# Recognition of a DUF6883 protein by a helical minibinder

The surface covered by the binder combined helices bearing charged side chains and a tyrosine, strands offering small hydrophobic residues and an arginine, and several polar loops. It belonged to a DUF6883 domain-containing protein from Bacillota.

Target sequence: MGGRGASSYRVIKRLKNYQRATIPRHKMTDYLLNPNGDKNKADFFKTLGYNMKNRERLKKDILAKLKMNKALSYGKNINGDEVFQVNMLLGISKKRMVATGWVIPKGSKAPRLVTAYHNKKLKGRSKQ

Starting minibinder, 70 residues: GLSLEEAIEELAKRGVKDADAVRAAMKQVLVDLQIEPNYNPENPDAPLKKFSVDYYINAYERYKEEQAAQ

Modelled complex:
């Protein structure tokens, strides 16, 4: 069974242990902002004003939004990691709702960012 | 971009011949990506996730560094 499991979730007040949250550098440089990693994601973040040159700004903005937003708890994936999503409004030049995906690895207390993408379910509601 | 099996072949040509290490380096990445709504490895019609050669090399190097750190 996949790490996401069933689509069911609980809404919780905040991402568990959000003050300990980390964003691995390679997630920025190799994936979210790198057209050679995932072009669709890199293009999306570029429309918000984020690119490889200001990647630390995206990291800072994501981390700052964790204390302001509820989280969705999806239980554990196949590795026993706790899985969460935090929807947040992000952008410098243009703002959009972004789903950010997090895991707390088994045996760890620190959430780690695993992905971020345009939350198209809120596209009509979060238009500028 | 290359699928994992395509990447194993390409990395071997470049001197990274430990296919099991490449698979291990990517195991957590692929598990993590199941969180994305459009990626579902249980769906037989879902396309294989592809990454650049550099992505695979960087993942392999991080894995080896982590193993060396005990």
């Amino acid at each position: 069974m996949g790490g996401r499991g069933a689509s069911s979730y609980r809404v919780i007040k905040r991402l568990k242990n959000y003050q300990r949250a980390t964003i691995p550098r390679h997630k920025m440089t190799d994936y979210l902002l790198n057209p050679n990693g995932d072009k669709n994601k890199a293009d999306f973040f570029k429309t918000l004003g984020y690119n490889m040159k200001n990647r630390e700004r995206l990291k800072k903005d994501i981390l700052a939004k964790l204390k302001m937003n509820k989280a969705l708890s999806y239980g554990k994936n196949i590795n026993g990691d706790e899985v969460f999503q935090v929807n947040m409004l992000l952008g410098i030049s243009k703002k959009r709702m972004v789903a950010t995906g997090w895991v707390i690895p088994k045996g760890s207390k620190a959430p780690r960012l695993v992905t971020a993408y345009h939350n198209k379910k809120l596209k009509g509601r979060s238009k500028q | 971009g290359l699928s994992l099996e395509e990447a194993i072949e390409e990395l071997a040509k470049r001197g990274v011949k430990d296919a099991d290490a490449v698979r291990a380096a990517m195991k957590q990445v692929l598990v993590d990506l199941q969180i994305e709504p459009n990626y579902n490895p249980e769906n037989p019609d879902a396309p294989l996730k592809k990454f650049s050669v550099d992505y695979y090399i960087n993942a392999y190097e991080r894995y080896k560094e982590e193993q060396a750190a005990q």

At the outset, the binder's second helix laid Ile35 against target Val83, Gly101 and Val114, and paired Asp32 with target Arg112. In the following loop, Glu36 reached target Tyr31, Lys41 and Thr115. Binder Lys49 paired with target Asp38, while the fourth helix gathered Tyr55, Asn58 and Arg62 around target Asp30.

All structures and outcomes were computed rather than measured, with each effect drawn from a comparison of predicted interfaces. Each variant was built from the running best and judged against it.

## 1. L33M/E36F/E42S

The L33M/E36F/E42S variant scored below the starting design and could not be placed reliably on the target. Binder Leu33 had rested on target Tyr31, whereas Glu42 had no steady partner. Phenylalanine could not reproduce Glu36's hydrogen bonds to target Tyr31 and Thr115 or its salt bridge to Lys41. That was a plausible cost, although no edit was isolated.

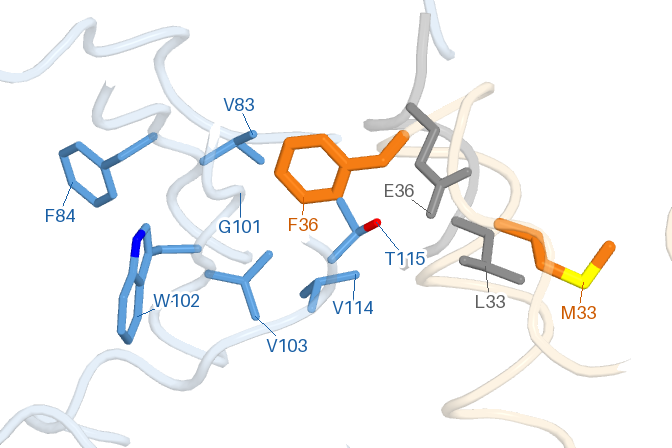
E36F and L33M near target Val83, Val114 and Thr115, with old side chains in gray, new ones in orange and target residues in blue. Dashes in these pictures mark polar contacts in a single prediction; some don't hold up in repeat predictions, and the text doesn't count them.

## 2. D45E

D45E was predicted to be deleterious. Asp45, in the binder's third helix, had no steady target contact, yet lengthening it by a methylene left the binding mode uncertain. The contacts did not explain the result.

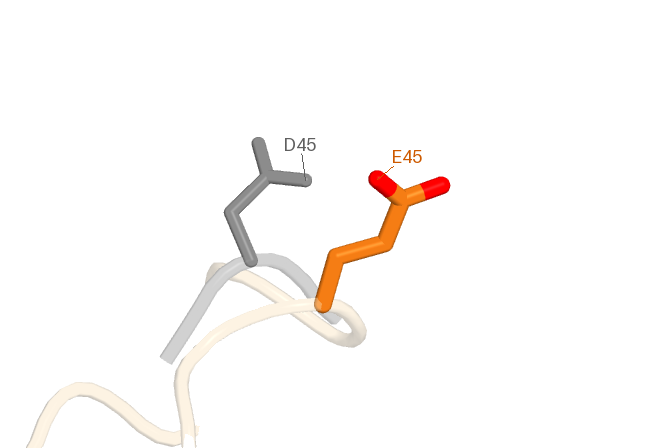
D45E laid onto the earlier pose, with no target residue close enough to draw.

## 3. E9A

With E9A, the modelled interaction got weaker, and no dependable placement emerged. Glu9, in the binder's first helix, had not engaged the target, so no lost contact accounted for the decline.

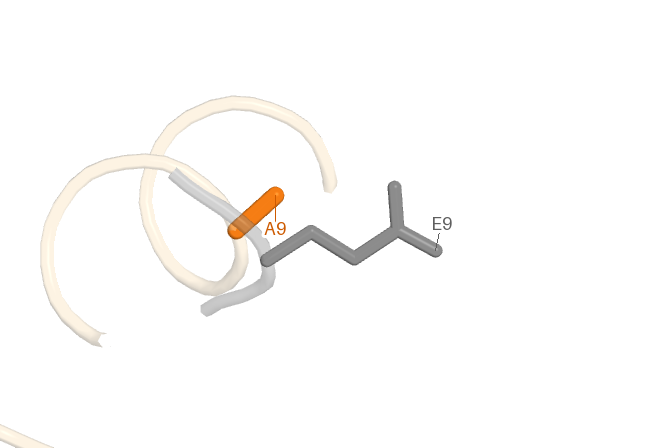
E9A, with no target residue within drawing range.

## 4. V31N/N58D/R62Y

The V31N/N58D/R62Y variant was expected to be a weaker binder, and its position was unresolved. Binder Val31 had made a hydrophobic contact with target Ile78, while Asn58 had hydrogen-bonded to target Asp30 and Arg62 had formed a salt bridge with it. Adding an acid beside Asp30 while removing its positive partner probably hurt, though the polar replacement of Val31 may also have contributed.

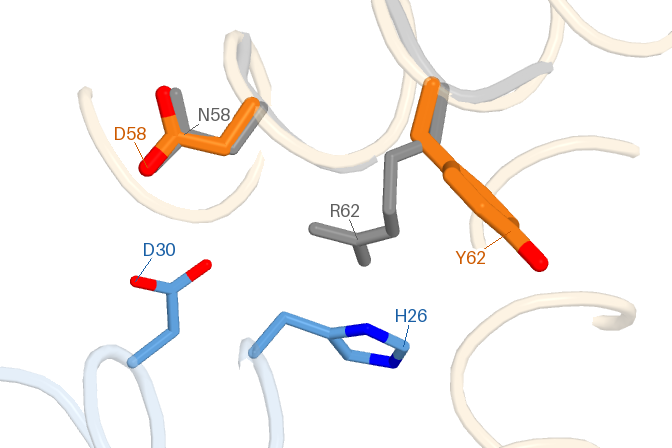
R62Y and N58D laid onto the earlier pose beside target His26 and Asp30.

## 5. F51M/Y55W

F51M/Y55W scored below the starting design, which remained the running best. Binder Phe51 had leaned on target Tyr31, and Tyr55 on target Asp30. Losing one ring or enlarging the other may have spoiled the fit, but the new complex was too uncertain to say which.

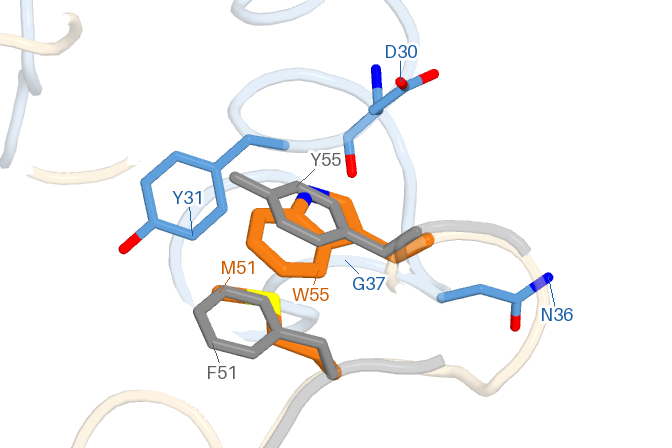
Y55W and F51M laid onto the earlier pose near target Asp30, Tyr31, Asn36 and Gly37.

## 6. P47S/K50N

P47S/K50N was predicted to be strongly beneficial and became the running best. Binder position 47 had no steady contact before or after, and Asn50 merely brushed the target loop from Gly37 to Asn40, where lysine had grazed Gly37.

The larger changes lay elsewhere. Binder Ser52 gained hydrogen bonds to the backbone of target Asn36 and Gly37, and binder Tyr55 settled against Gly37. Meanwhile, binder Lys49 lost its bonds to target Tyr31 and Asp38, and Gln28 its bond to target Asp81. Better seating on the loop may have outweighed these losses, but neither edit could be credited alone.

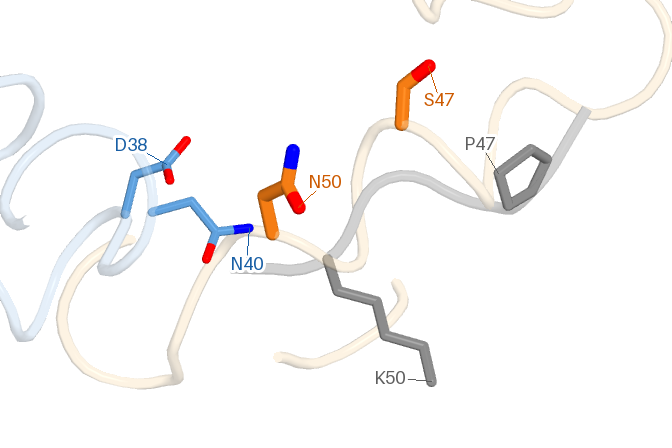
K50N and P47S near target Asp38 and Asn40, with the old binder laid onto the new pose.

## 7. E42D

The modelled interaction got stronger with E42D, which was carried forward. Neither acid at this binder loop position held a steady target contact, and binder Gln28 lost its hydrogen bond to target Asn79. The gain had no evident explanation in the contacts.

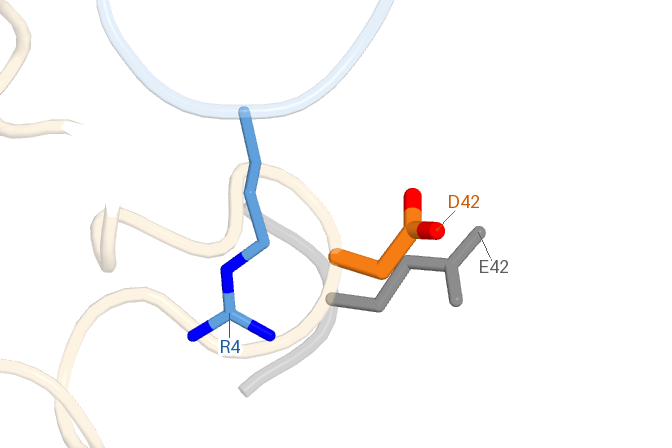
E42D shown with target Arg4.

## 8. V31M/L33F/I35T

V31M/L33F/I35T scored far below the running best and yielded no trustworthy arrangement. Binder Val31 had fitted against target Asn77, Ile78 and Asn79, Leu33 had grazed target Tyr31, and Ile35 had covered target Tyr74, Val83, Gln85 and Gly101. Threonine offered less nonpolar surface to that patch, and the two larger side chains may have crowded the helix.

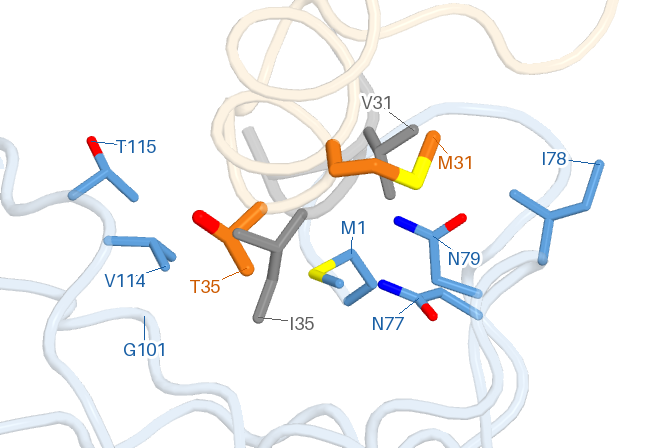
I35T and V31M near target Asn77, Ile78, Asn79, Gly101 and Val114.

## 9. N50K/D54E/I57Y

The N50K/D54E/I57Y variant was expected to be a stronger binder, and all three edits were kept. Where asparagine had only skimmed the target, the restored Lys50 formed a salt bridge with target Asp38 and both packed against and hydrogen-bonded to Tyr31, despite the like charge of target Lys41 nearby. It thus took the role once held by binder Lys49.

Binder Glu54 hydrogen-bonded to target Asn36, which the shorter aspartate had simply touched, while position 57 remained without a steady partner. Binder Asp32 also gained a salt bridge to target Lys27, and Ile35 met the target's N-terminus, although contacts with target Tyr74 and Asn77 lapsed. Lys50 was a plausible contributor, but this variant did not isolate it.

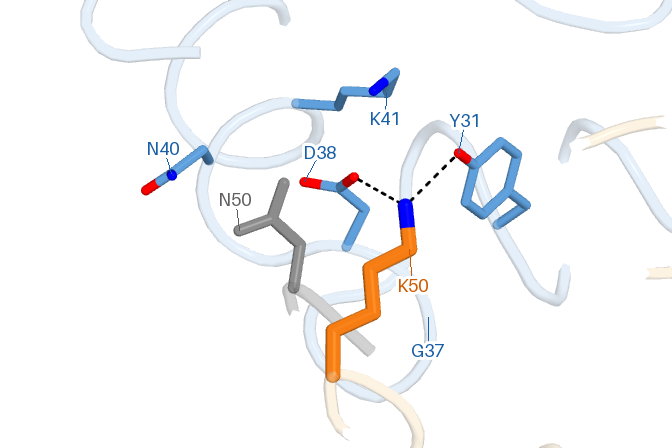
N50K among target Tyr31, Gly37, Asp38, Asn40 and Lys41.

## 10. D32E/R62N

D32E/R62N was predicted to be strongly deleterious, with no reliable binding mode. Binder Asp32 had bridged target Lys27 and Arg112, while Arg62 had lain against target His26 and paired with Asp30. Glutamate kept the charge but may have overshot its partners, and asparagine lacked arginine's charge and reach. Either change could have been responsible.

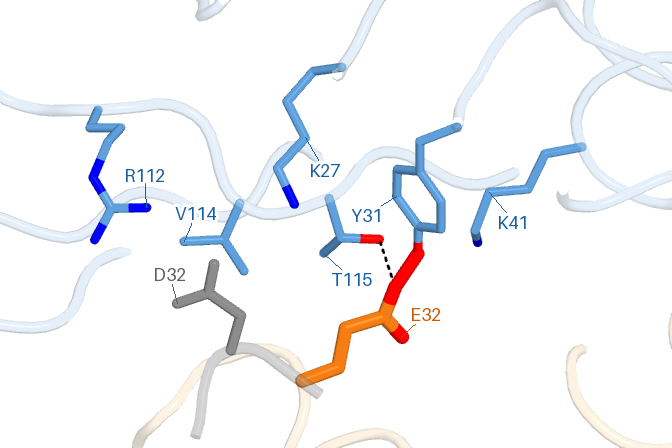
D32E near target Lys27, Arg112 and Val114.

## 11. L33K/Q34E

The modelled interaction got much weaker with L33K/Q34E, and the binder's placement became doubtful. Binder Leu33 had only lightly touched target Tyr31, as Gln34 had target Gly2, Gly3 and Ile78. Such marginal contacts explained little, though new charges may have disturbed the neighboring salt bridges.

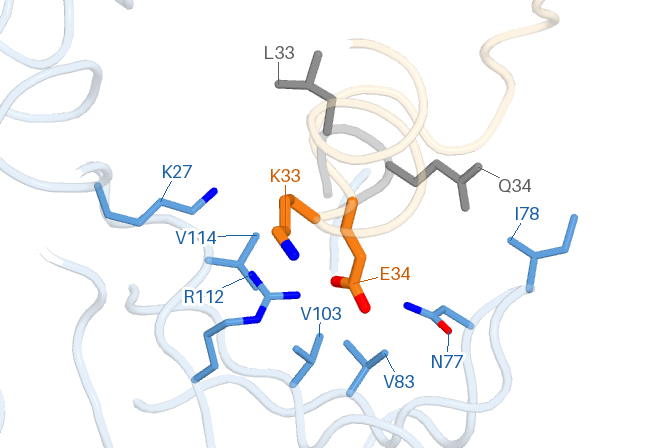
L33K and Q34E laid onto the earlier pose near target Lys27, Ile78, Arg112 and Val114.

## 12. V31T

V31T scored below the running best. Binder Val31 had nestled against target Ile78 and Asn79, whereas the similarly shaped threonine hydrogen-bonded to Asn79. Binder Ile35 also lost a backbone hydrogen bond to target Gly2. The new polar bond apparently did not repay these losses.

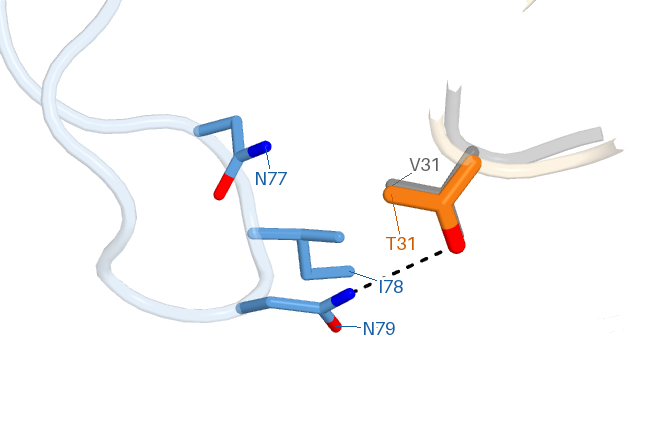
V31T beside target Asn77, Ile78 and Asn79.

## 13. Y55E

The Y55E variant was expected to be a far weaker binder and found no well-defined position. Binder Tyr55 had spanned target Asp30, Tyr31 and Gly37. Glutamate removed that broad ring and probably brought an unfavorable charge close to target Asp30 and Asp38.

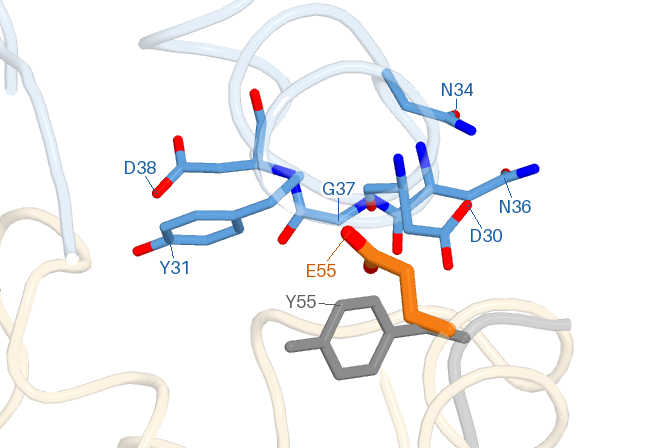
Y55E laid onto the earlier pose near target Asp30, Tyr31, Gly37 and Asp38.

## 14. D45E

This time D45E was predicted to be beneficial, and it joined the running best. Binder position 45 still had no steady partner, while Ile35 and Glu36 lost contacts with the target's N-terminus, so the contacts did not explain the gain. The contrast with variant 2 suggested that the edit's effect depended on the surrounding sequence.

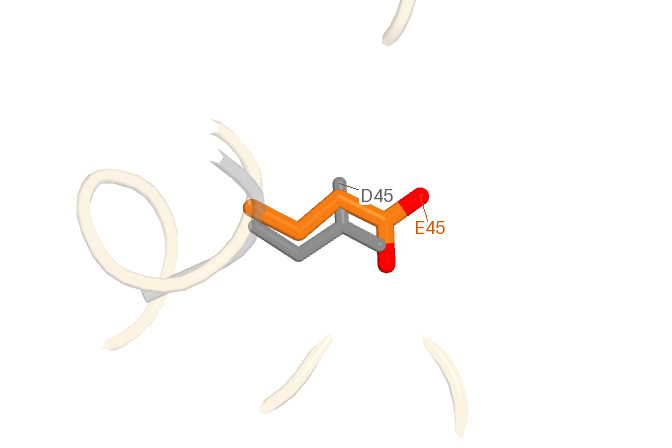
D45E, with no target residue near enough to appear.

## 15. K50F

K50F scored far below the running best. Binder Phe50 only grazed target Gly37, giving up lysine's bonds to Tyr31 and Asp38. Binder Asp32 also lost its salt bridge to target Lys27, and Ser52 a hydrogen bond to target Asn36. Since asparagine had been tolerated earlier, the site appeared to suit polar side chains, with lysine adding a complementary charge.

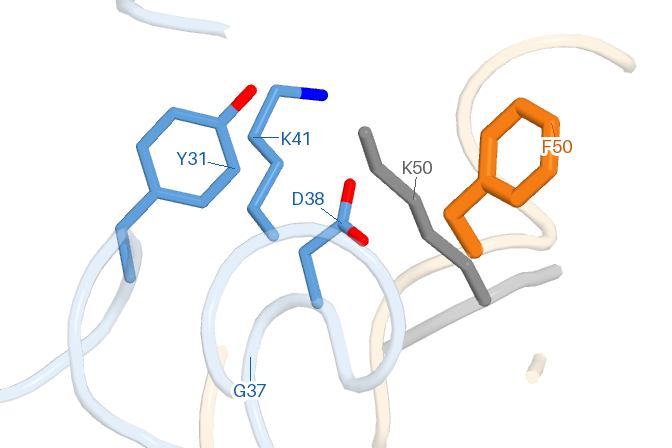
K50F near target Tyr31, Gly37, Asp38 and Lys41.

## 16. V31T/D32M/P37V

V31T/D32M/P37V was predicted to be strongly deleterious and left the complex ill-defined. Methionine could not replace binder Asp32's salt bridges to target Lys27 and Arg112, and valine removed the rigid Pro37 ring that had rested on target Tyr117. Binder Val31 by then only brushed the target, but V31T had already fared poorly alone, so the blame could not be apportioned.

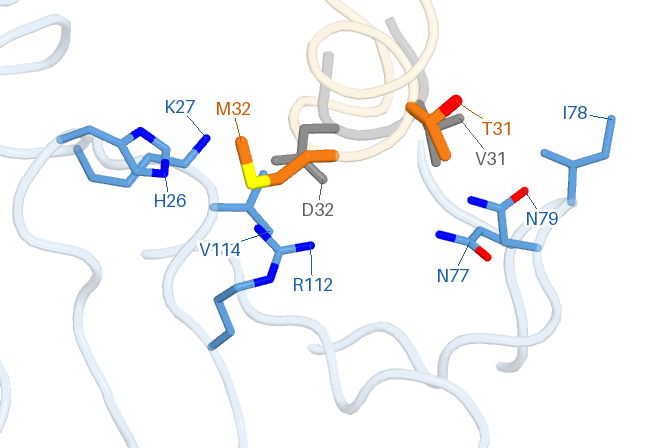
D32M and V31T laid onto the earlier pose near target Lys27, Ile78, Asn79 and Arg112.

## The final design

The best design was variant 14, which scored far above the start and had a confidently predicted interface. It carried E42D/D45E/P47S/D54E/I57Y, with position 50 returned to lysine.

Final sequence: GLSLEEAIEELAKRGVKDADAVRAAMKQVLVDLQIEPNYNPDNPEASLKKFSVEYYYNAYERYKEEQAAQ

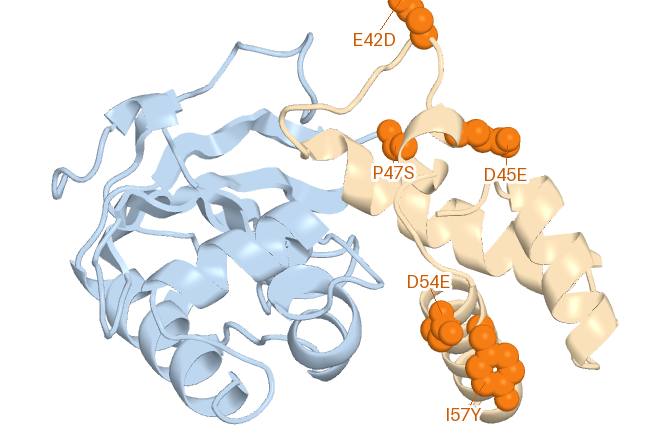
The final complex, with the target in pale blue, the binder in pale orange and side chains that differ from the start as orange spheres.

## What the target wanted from a binder

The predictions favored complementary charges around a nonpolar contact: binder Asp32 for target Lys27 and Arg112, Glu36 for target Lys41, Lys50 for target Asp38, and Arg62 for target Asp30. Hydrophobic Ile35 covered the target's strands and Pro37 met target Tyr117. The binder's aromatic Phe51 and Tyr55 lay against target Tyr31 and Gly37, while small, polar Ser52 bonded to target Asn36.

Single edits supported lysine at binder position 50, tyrosine at 55 and valine at 31, while the other preferences rested on contacts and grouped edits. Asp42 and Glu45 were favored without steady contacts, the latter only in the later background. The predictions argued against an acid at 55, phenylalanine at 50 and a polar residue at 31, and, less directly, against new charges at 33 and 34 or disturbing the established salt bridges.